# Reshaping a minibinder for a single-stranded DNA-binding protein

The target is single-stranded DNA-binding protein from Actinomycetota, possibly one domain of it.

Target sequence: MASASLRQRVNEVRVVGRASAPPERRTLPSGDEVVLFRVVVPRASGRGADTLPVSVGPAPLRGRPGPDQVGRRMLAQAERASAGDQVEVLGELRRRWWSAGTGRASRIEIRATSVTVIDPVDA

Starting binder: QNVYDVKADGYSFILDRNLLTGDVEVYVLEPGEKEYEDIAVAPLDEQRRVTFVFKGRTYVIELQ

Folding the sequences together gives this model.
């Protein structure tokens, strides 16, 4: 039965660009890990580029990843990307929050489900 | 107002209403930490309440 309340929910991102900095691994308070990096995507105009923050994870230290997690192989894949490598990133847009001064700050990032090196800078 | 700060049980929560989907994204800041961790995505019901579970406890928060 098609739902009486049909709502299409789409949050899908695909970008192809170059990794702009060495990946950074962080441990969350939960003990889960994430890998952070940026992907640089030239604009269609040929002038300028977008530098897009990407997170891979969270990944549990042990056991199978939960519904909103990735496996540790994905973290390792992301860490192998070098600055200048061409990568394909698949994922979704998510907001990350942190405490800043007396308030809070946030940033939109790509939460990756897949990171693939397509063209390594140094083969 | 689409972003709400809620303090309970020594935790700080951010409830961020996604106006495109109608869901509330829930984040927690543990004591002594600086970065929030996302813990749930839950619908906003007709009474403007969001329900989520964190560390085995159920929270029911009414948004203004």
């Amino acid at each position: 039965m098609a739902s009486a309340s049909l709502r299409q929910r789409v949050n899908e991102v695909r970008v192809v660009g170059r990794a702009s900095a060495p990946p950074e691994r962080r441990t969350l308070p939960s003990g889960d890990e994430v890998v952070l990096f940026r992907v640089v995507v030239p604009r269609a105009s040929g002038r300028g580029a977008d530098t897009l923050p990407v997170s891979v994870g969270p990944a549990p230290l042990r056991g199978r990843p939960g519904p909103d997690q990735v496996g540790r192989r994905m973290l390792a894949q992301a860490e192998r990307a070098s600055a200048g490598d061409q990568v394909e990133v698949l994922g979704e847009l998510r907001r990350r929050w942190w405490s800043a001064g007396t308030g809070r700050a946030s940033r939109i990032e790509i939460r990756a489900t897949s990171v693939t090196v397509i063209d390594p800078v140094d083969a | 107002q689409n972003v709400y700060d809620v303090k309970a049980d020594g935790y700080s929560f951010i409830l961020d209403r996604n106006l495109l989907t109608g869901d509330v994204e829930v984040y927690v800041l543990e004591p002594g930490e600086k970065e929030y961790e996302d813990i749930a995505v839950a619908p906003l019901d007709e009474q403007r309440r969001v329900t989520f579970v964190f560390k085995g406890r159920t929270y029911v928060i009414e948004l203004q």

Every structure here is computed, and every verdict on binding is a prediction from the modeled interface, not a measurement.

## 1. Y27F and E33K

Q: Binder Y27 rests on target W97 and hydrogen-bonds to the target backbone at R95, while binder E33 touches target P29. What do Y27F and E33K do?

A: Predicted binding is about unchanged, so the starting design remains the parent, the best design so far. F27 loses the hydrogen bond but stays against W97, and K33 only grazes target S99. The ring at 27 seems to matter more than its hydroxyl.

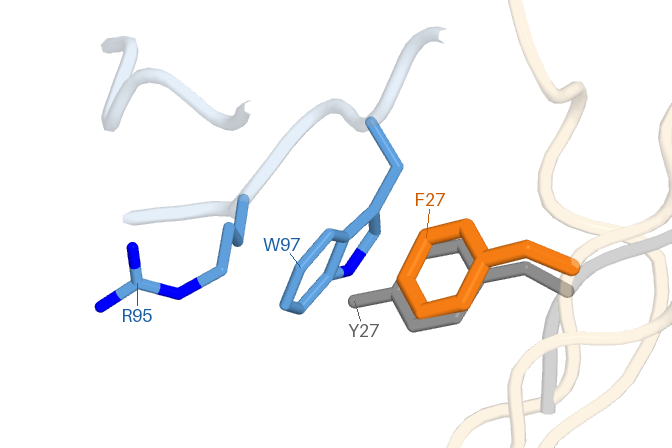
Y27F beside target R95 and W97, with the old side chain gray, the new one orange and target residues blue. The close-ups each come from a single predicted structure, whose polar contacts are dashed; the text goes by what most predictions agree on, which may be fewer bonds.

## 2. Y36K and E37I

Q: Binder Y36 lies against target W97 and W98, pairing its backbone with W97's. Binder E37 touches target L28 and hydrogen-bonds to S30, near the like-charged D32. How do Y36K and E37I fare?

A: The mutant underperforms in silico and is set aside. It has no reliable placement on the target. Losing either the aromatic ring or the bond to S30 could be responsible.

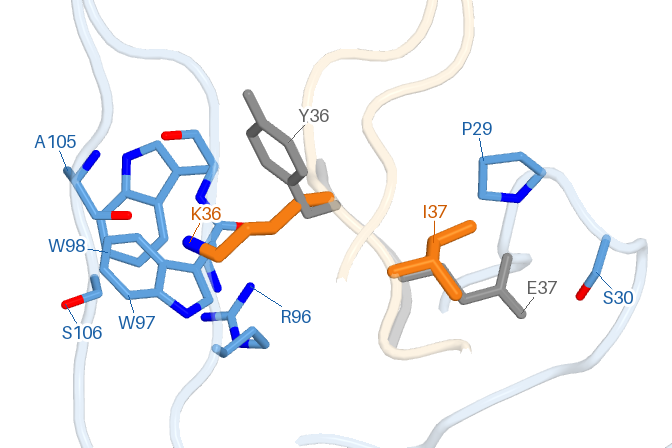
E37I and Y36K laid onto the parent's pose, near target P29, S30, W97 and W98.

## 3. E33Y and Y36R

Q: Binder E33 touches target P29, and binder Y36 meets target W97 and W98. What follows from E33Y with Y36R?

A: The pair is predicted to diminish binding, and the parent stays. The docking is uncertain. Position 33 has already tolerated a swap, so suspicion leans toward Y36R, which puts a positive charge near an arginine-rich surface.

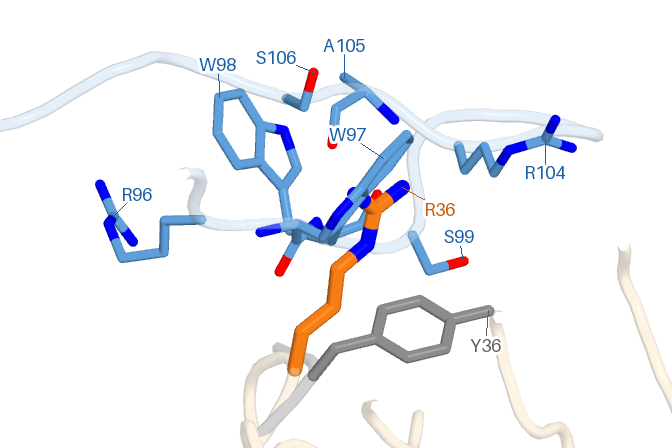
Y36R laid onto the parent's pose, near target R96, W97, W98 and R104.

## 4. K34I and E35Q

Q: Binder K34 shares a backbone hydrogen bond with target S99, and binder E35 forms salt bridges with target R26 and R96. What about K34I with E35Q?

A: In silico, this mutant underperforms the parent and is dropped. No dependable pose emerges. Glutamine keeps glutamate's shape without the charge that salt bridges need, a plausible cost, though K34I may contribute.

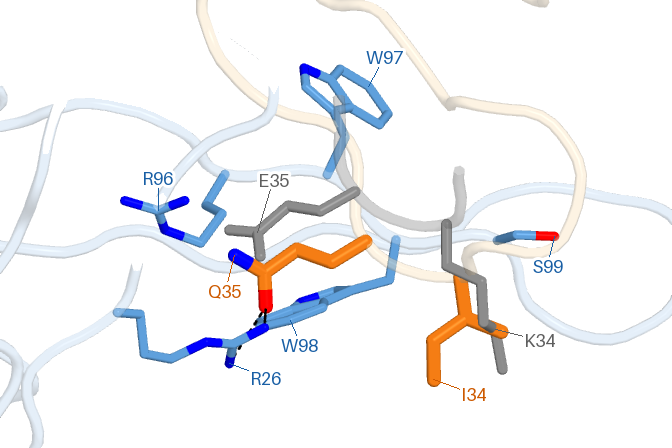
E35Q and K34I with target R26, R96, W98 and S99.

## 5. Y27K and D38E

Q: Binder Y27 sits on target W97, and binder D38 pairs with target R94 and R111. What happens with Y27K and D38E?

A: Predicted binding diminishes, and neither swap is kept. The model cannot place the binder with confidence. Lysine removes the ring from W97, while the longer glutamate might misalign the salt bridges.

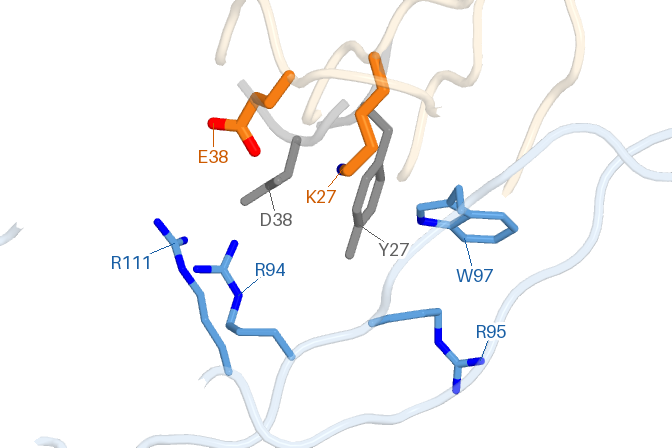
Y27K and D38E with target R94, R95, W97 and R111.

## 6. D5L and D38Y

Q: Binder D5 forms a salt bridge with target R104, as binder D38 does with target R94 and R111. What is the effect of D5L and D38Y?

A: The mutant underperforms in silico, leaving the parent in place. Its binding mode is unresolved. Both swaps remove negative charge facing arginines, which probably costs attraction, but their shares cannot be separated.

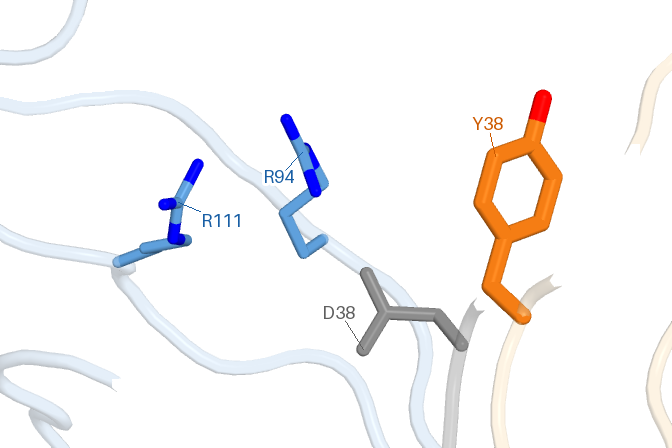
D38Y beside target R94 and R111.

## 7. T21Q and E35Q

Q: The backbone of binder T21 hydrogen-bonds to target R9, and binder E35 bridges target R26 and R96. How does T21Q with E35Q compare?

A: These swaps are predicted to diminish binding and are discarded. There is no trustworthy pose to inspect. E35Q has now accompanied a decline with two different partners, hinting that a neutral amide suits this site poorly.

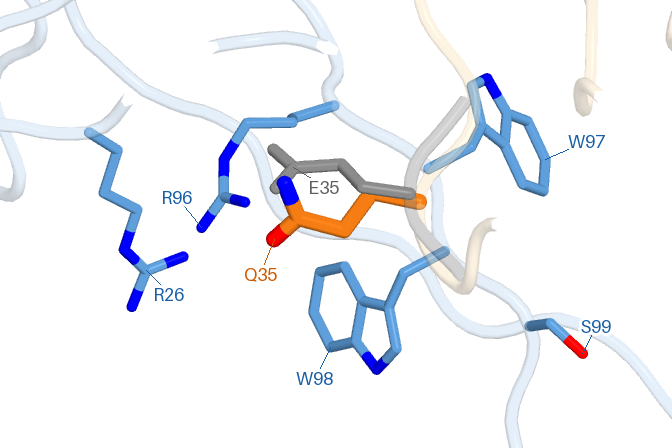
E35Q laid onto the parent's pose, near target R26, R96 and W98.

## 8. Y36R and E37Q

Q: Binder Y36 contacts target W97 and W98, and binder E37 bonds to target S30 close to D32. What comes of Y36R and E37Q?

A: The parent stays, because the mutant underperforms in silico. Its position on the target is uncertain. Glutamine could ease repulsion from D32, but any such benefit appears outweighed, perhaps by the loss of Y36's ring.

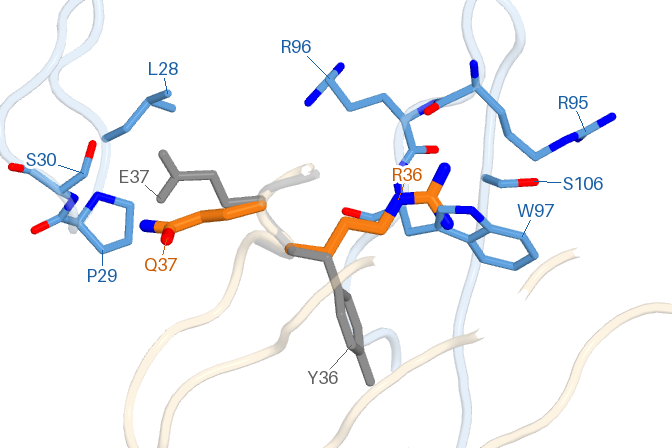
Y36R and E37Q laid onto the parent's pose, near target L28, S30, R96 and W97.

## 9. T21N and E35M

Q: Binder T21 reaches target R9 through its backbone, and binder E35 pairs with target R26 and R96. What do T21N and E35M bring?

A: They are predicted to boost binding greatly, and this mutant becomes the parent. N21 makes no lasting contact, while M35 nestles among target R26, L28, L36, R96 and W98. Methionine probably suits a pocket lined by leucines, a tryptophan and the hydrocarbon stems of arginines, though the swaps are not tested apart.

The pose also shifts. Binder Y36 gains a backbone hydrogen bond to target R96, binder V28 meets target P29, and binder D5 settles against target R104. Binder D23, Y27 and E33 lose their links to target R9, R95 and P29, respectively.

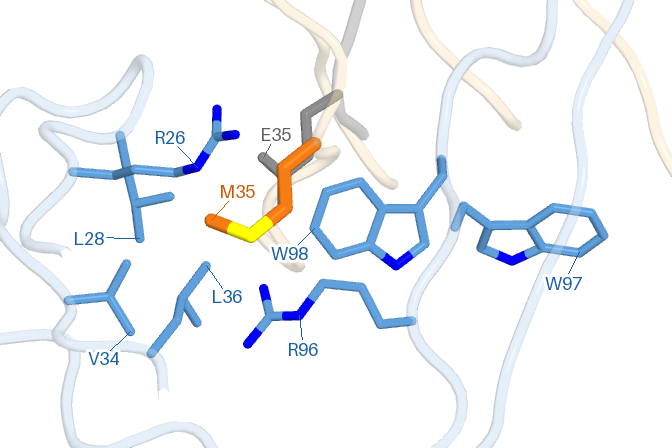
E35M among target R26, L28, L36, R96 and W98.

## 10. M35N and Y36F

Q: Binder M35 occupies the pocket beside target L36 and W98, and binder Y36 runs along target R96 to S99. What results from M35N with Y36F?

A: The mutant underperforms by a wide margin in silico and is not kept. It lacks a credible pose. Short, polar asparagine probably cannot fill the pocket, and the missing hydroxyl at 36 may also count.

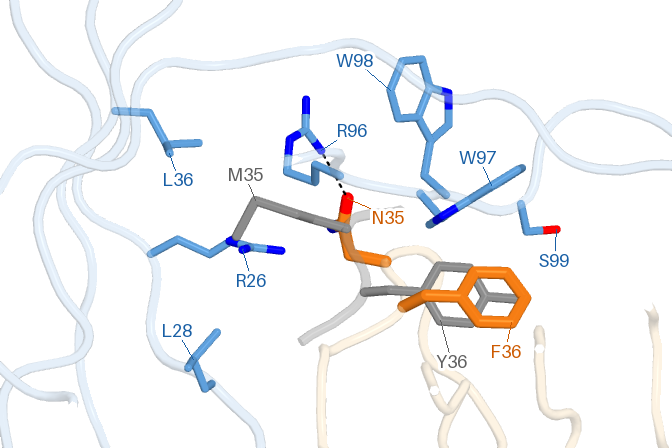
M35N and Y36F with target R26, L28, L36 and R96 to S99.

## 11. K34I and M35E

Q: Binder K34 pairs its backbone with target S99, next to M35 in its pocket. How do K34I and M35E perform?

A: Predicted binding diminishes sharply, so the parent stands. I34 keeps the backbone bond and adds contact with S99. E35 recovers the salt bridges to target R26 and R96, but the pocket packing disappears, along with binder Y36's bond to R96. With 34 still engaged, the likelier lesson is that nonpolar packing at 35 is worth more than those salt bridges.

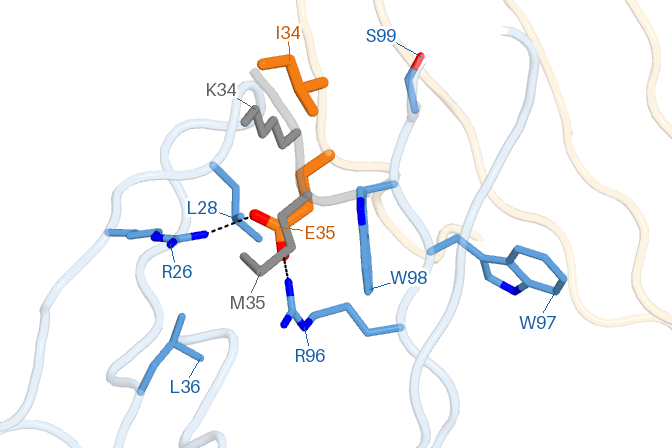
M35E and K34I with target R26, L36, R96, W98 and S99.

## 12. I14V and Y27F

Q: Binder I14 leans on target W97 and R104, and binder Y27 also touches W97. What do I14V and Y27F change?

A: The mutant falls far below the parent in silico and is dropped. Both new residues still meet W97, but V14 no longer reaches R104. Y27F was tolerated earlier, so the shortened side chain at 14 is the likelier cause, although the pose has since shifted.

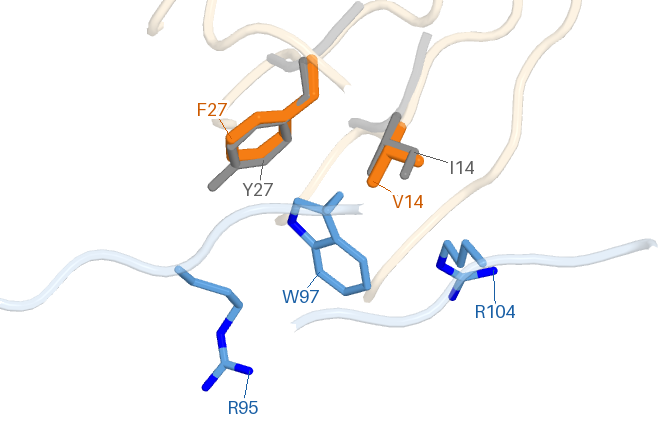
I14V and Y27F with target R95, W97 and R104.

## 13. E37D and F54Y

Q: Binder E37 lies along target L28, P29 and S30, hydrogen-bonding to both the side chain and backbone of S30. Binder F54 rests on target P29. What about E37D and F54Y?

A: A large loss of binding is predicted, and the parent is retained. D37 keeps the bond to S30's side chain but loses the one to its backbone. Y54 only brushes P29 and S30, and binder M35 slips off target R26. Aspartate may be too short to hold this target loop fully.

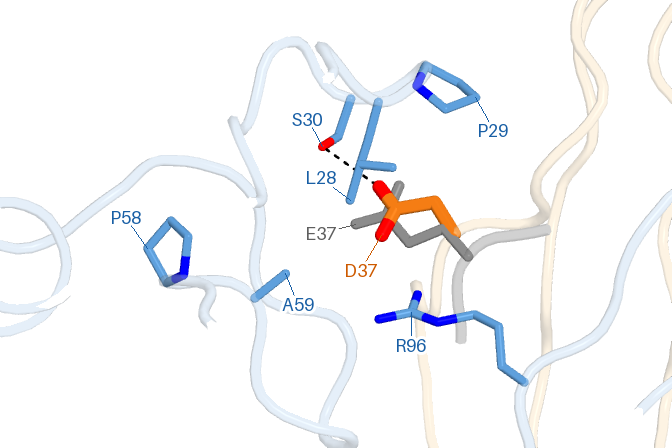
E37D beside target L28, P29, S30 and R96.

## 14. V3E and Y27W

Q: Binder V3 touches target W97 and R104, and binder Y27 rests on W97. Where do V3E and Y27W lead?

A: This mutant outperforms in silico and becomes the parent. E3 keeps contact with W97, W27 covers both target R96 and W97, and binder D16 gains a hydrogen bond to W97. The broader ring plausibly buries more surface, and an acid may suit the arginine-rich surroundings, but neither swap can be credited alone.

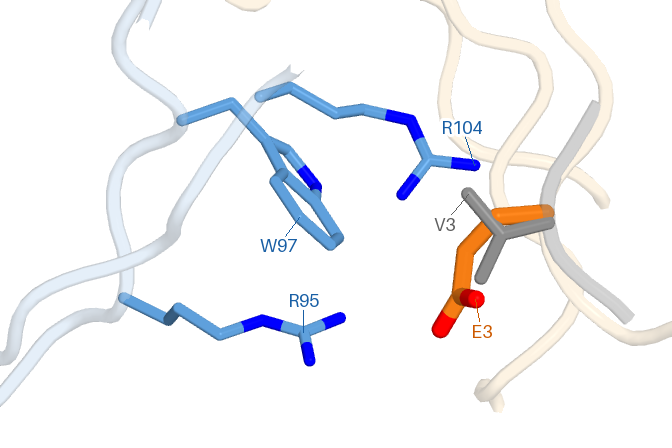
V3E beside target R95, W97 and R104.

## 15. E25V and E37P

Q: Binder E25 only skims target R94, while binder E37 hydrogen-bonds to target S30. What do E25V and E37P do?

A: They are predicted to diminish binding severely, and both are discarded. No convincing pose remains. Proline cannot make glutamate's side-chain hydrogen bonds and may distort the binder's strand, making it the stronger suspect.

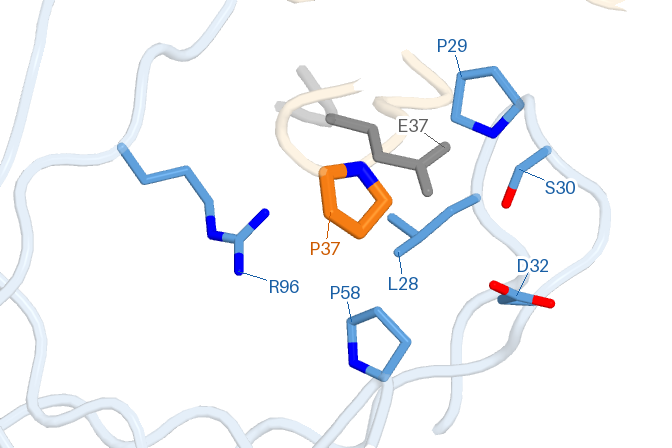
E37P laid onto the parent's pose, near target L28, P29, S30 and D32.

## 16. D5P and E25D

Q: Binder D5 lies against target R104 and forms a salt bridge with it, and binder E25 grazes target R94. How do D5P and E25D fare?

A: The mutant roughly matches the parent in silico and does not replace it. P5 still touches R104 without the salt bridge, and D25 has no persistent contact. That bridge appears dispensable, which suggests that D38Y was the costlier swap in mutant 6.

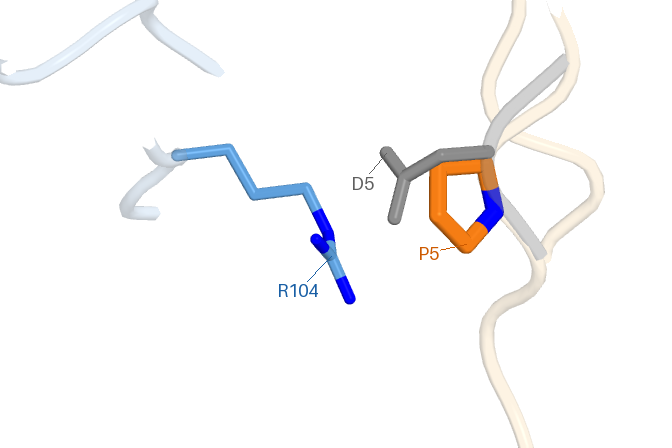
D5P beside target R104.

## 17. L20D and F54L

Q: Binder L20 has no stable contact with the target, and binder F54 rests on target P29. What follows from L20D and F54L?

A: The pair is predicted to boost binding, giving a new parent. D20 also stays clear of the target, L54 lightly brushes target P29 and S30, and binder K55 loses a hydrogen bond to P29's backbone. These contacts do not explain the gain.

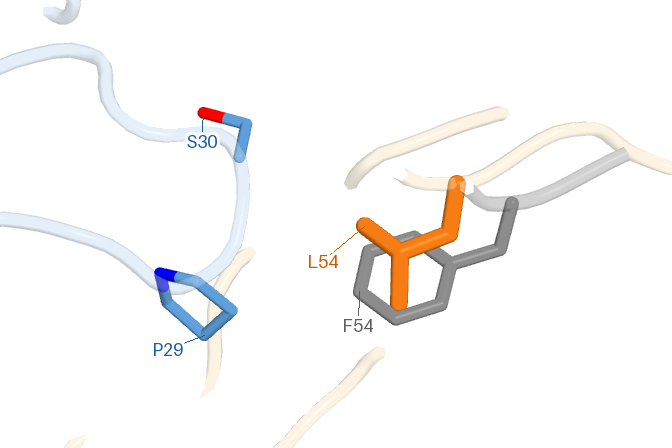
F54L beside target P29 and S30.

## 18. D16Y and Y36H

Q: Binder D16 hydrogen-bonds to target W97, and binder Y36 follows target R96 to S99 with backbone bonds and close packing. What is the effect of D16Y and Y36H?

A: In silico the mutant underperforms heavily, and the parent stays. The model gives it no reliable placement. Bulky tyrosine at 16 may crowd W97, while the smaller, more polar histidine may cover the tryptophans less well.

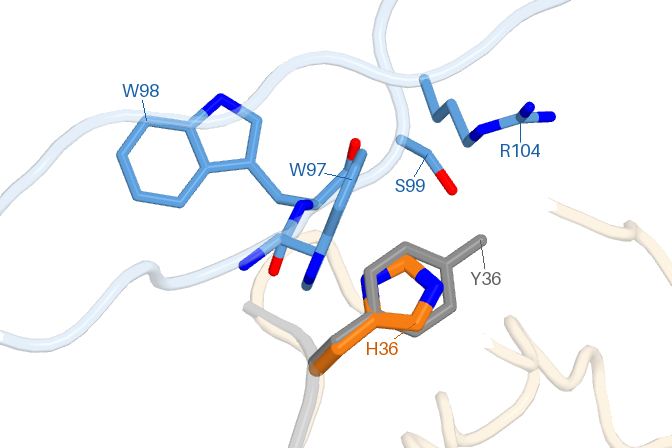
Y36H beside target W97, W98, S99 and R104.

## The best design and what the target wants

The best design is mutant 17, carrying V3E, L20D, T21N, Y27W, E35M and F54L. It far outperforms the starting binder in silico, and its interface is modeled with confidence.

Final binder: QNEYDVKADGYSFILDRNLDNGDVEVWVLEPGEKMYEDIAVAPLDEQRRVTFVLKGRTYVIELQ

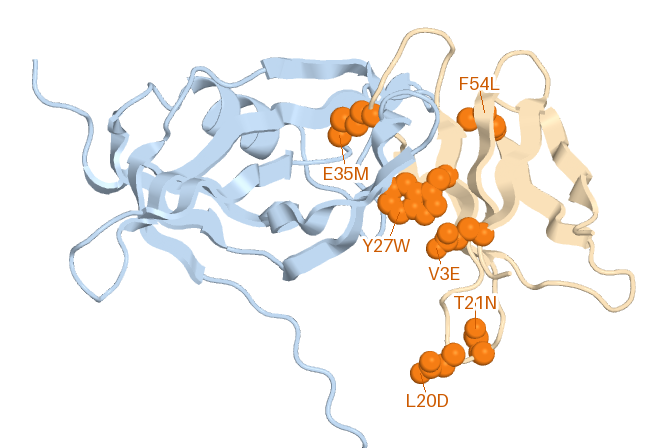
The final complex, with the target pale blue, the binder pale orange and side chains that differ from the start shown as orange spheres.

The predictions favor a binder that pairs its backbone with the target strand from R96 to S99, using binder positions 34 and 36, and covers the tryptophans there. Binder 35 is best served by a long nonpolar side chain, methionine, against target L36, R96 and W98. Binder 36 favors tyrosine: every mutant replacing it does worse, though always alongside another swap. Around target W97, the favored binder residues are isoleucine at 14, a broad aromatic ring at 27 and a hydrogen-bonding aspartate at 16.

Acids suit the edges of this patch. Binder E37 reaches target S30, binder D38 pairs with target R94 and R111, and in the final model binder E3 bridges target R95 and R104. The charge at binder 5 seems optional.

The predictions argue against polar or charged residues at binder 35, positive charge in place of the rings at 27 and 36, shorter side chains at 14 and 37, and replacing D38.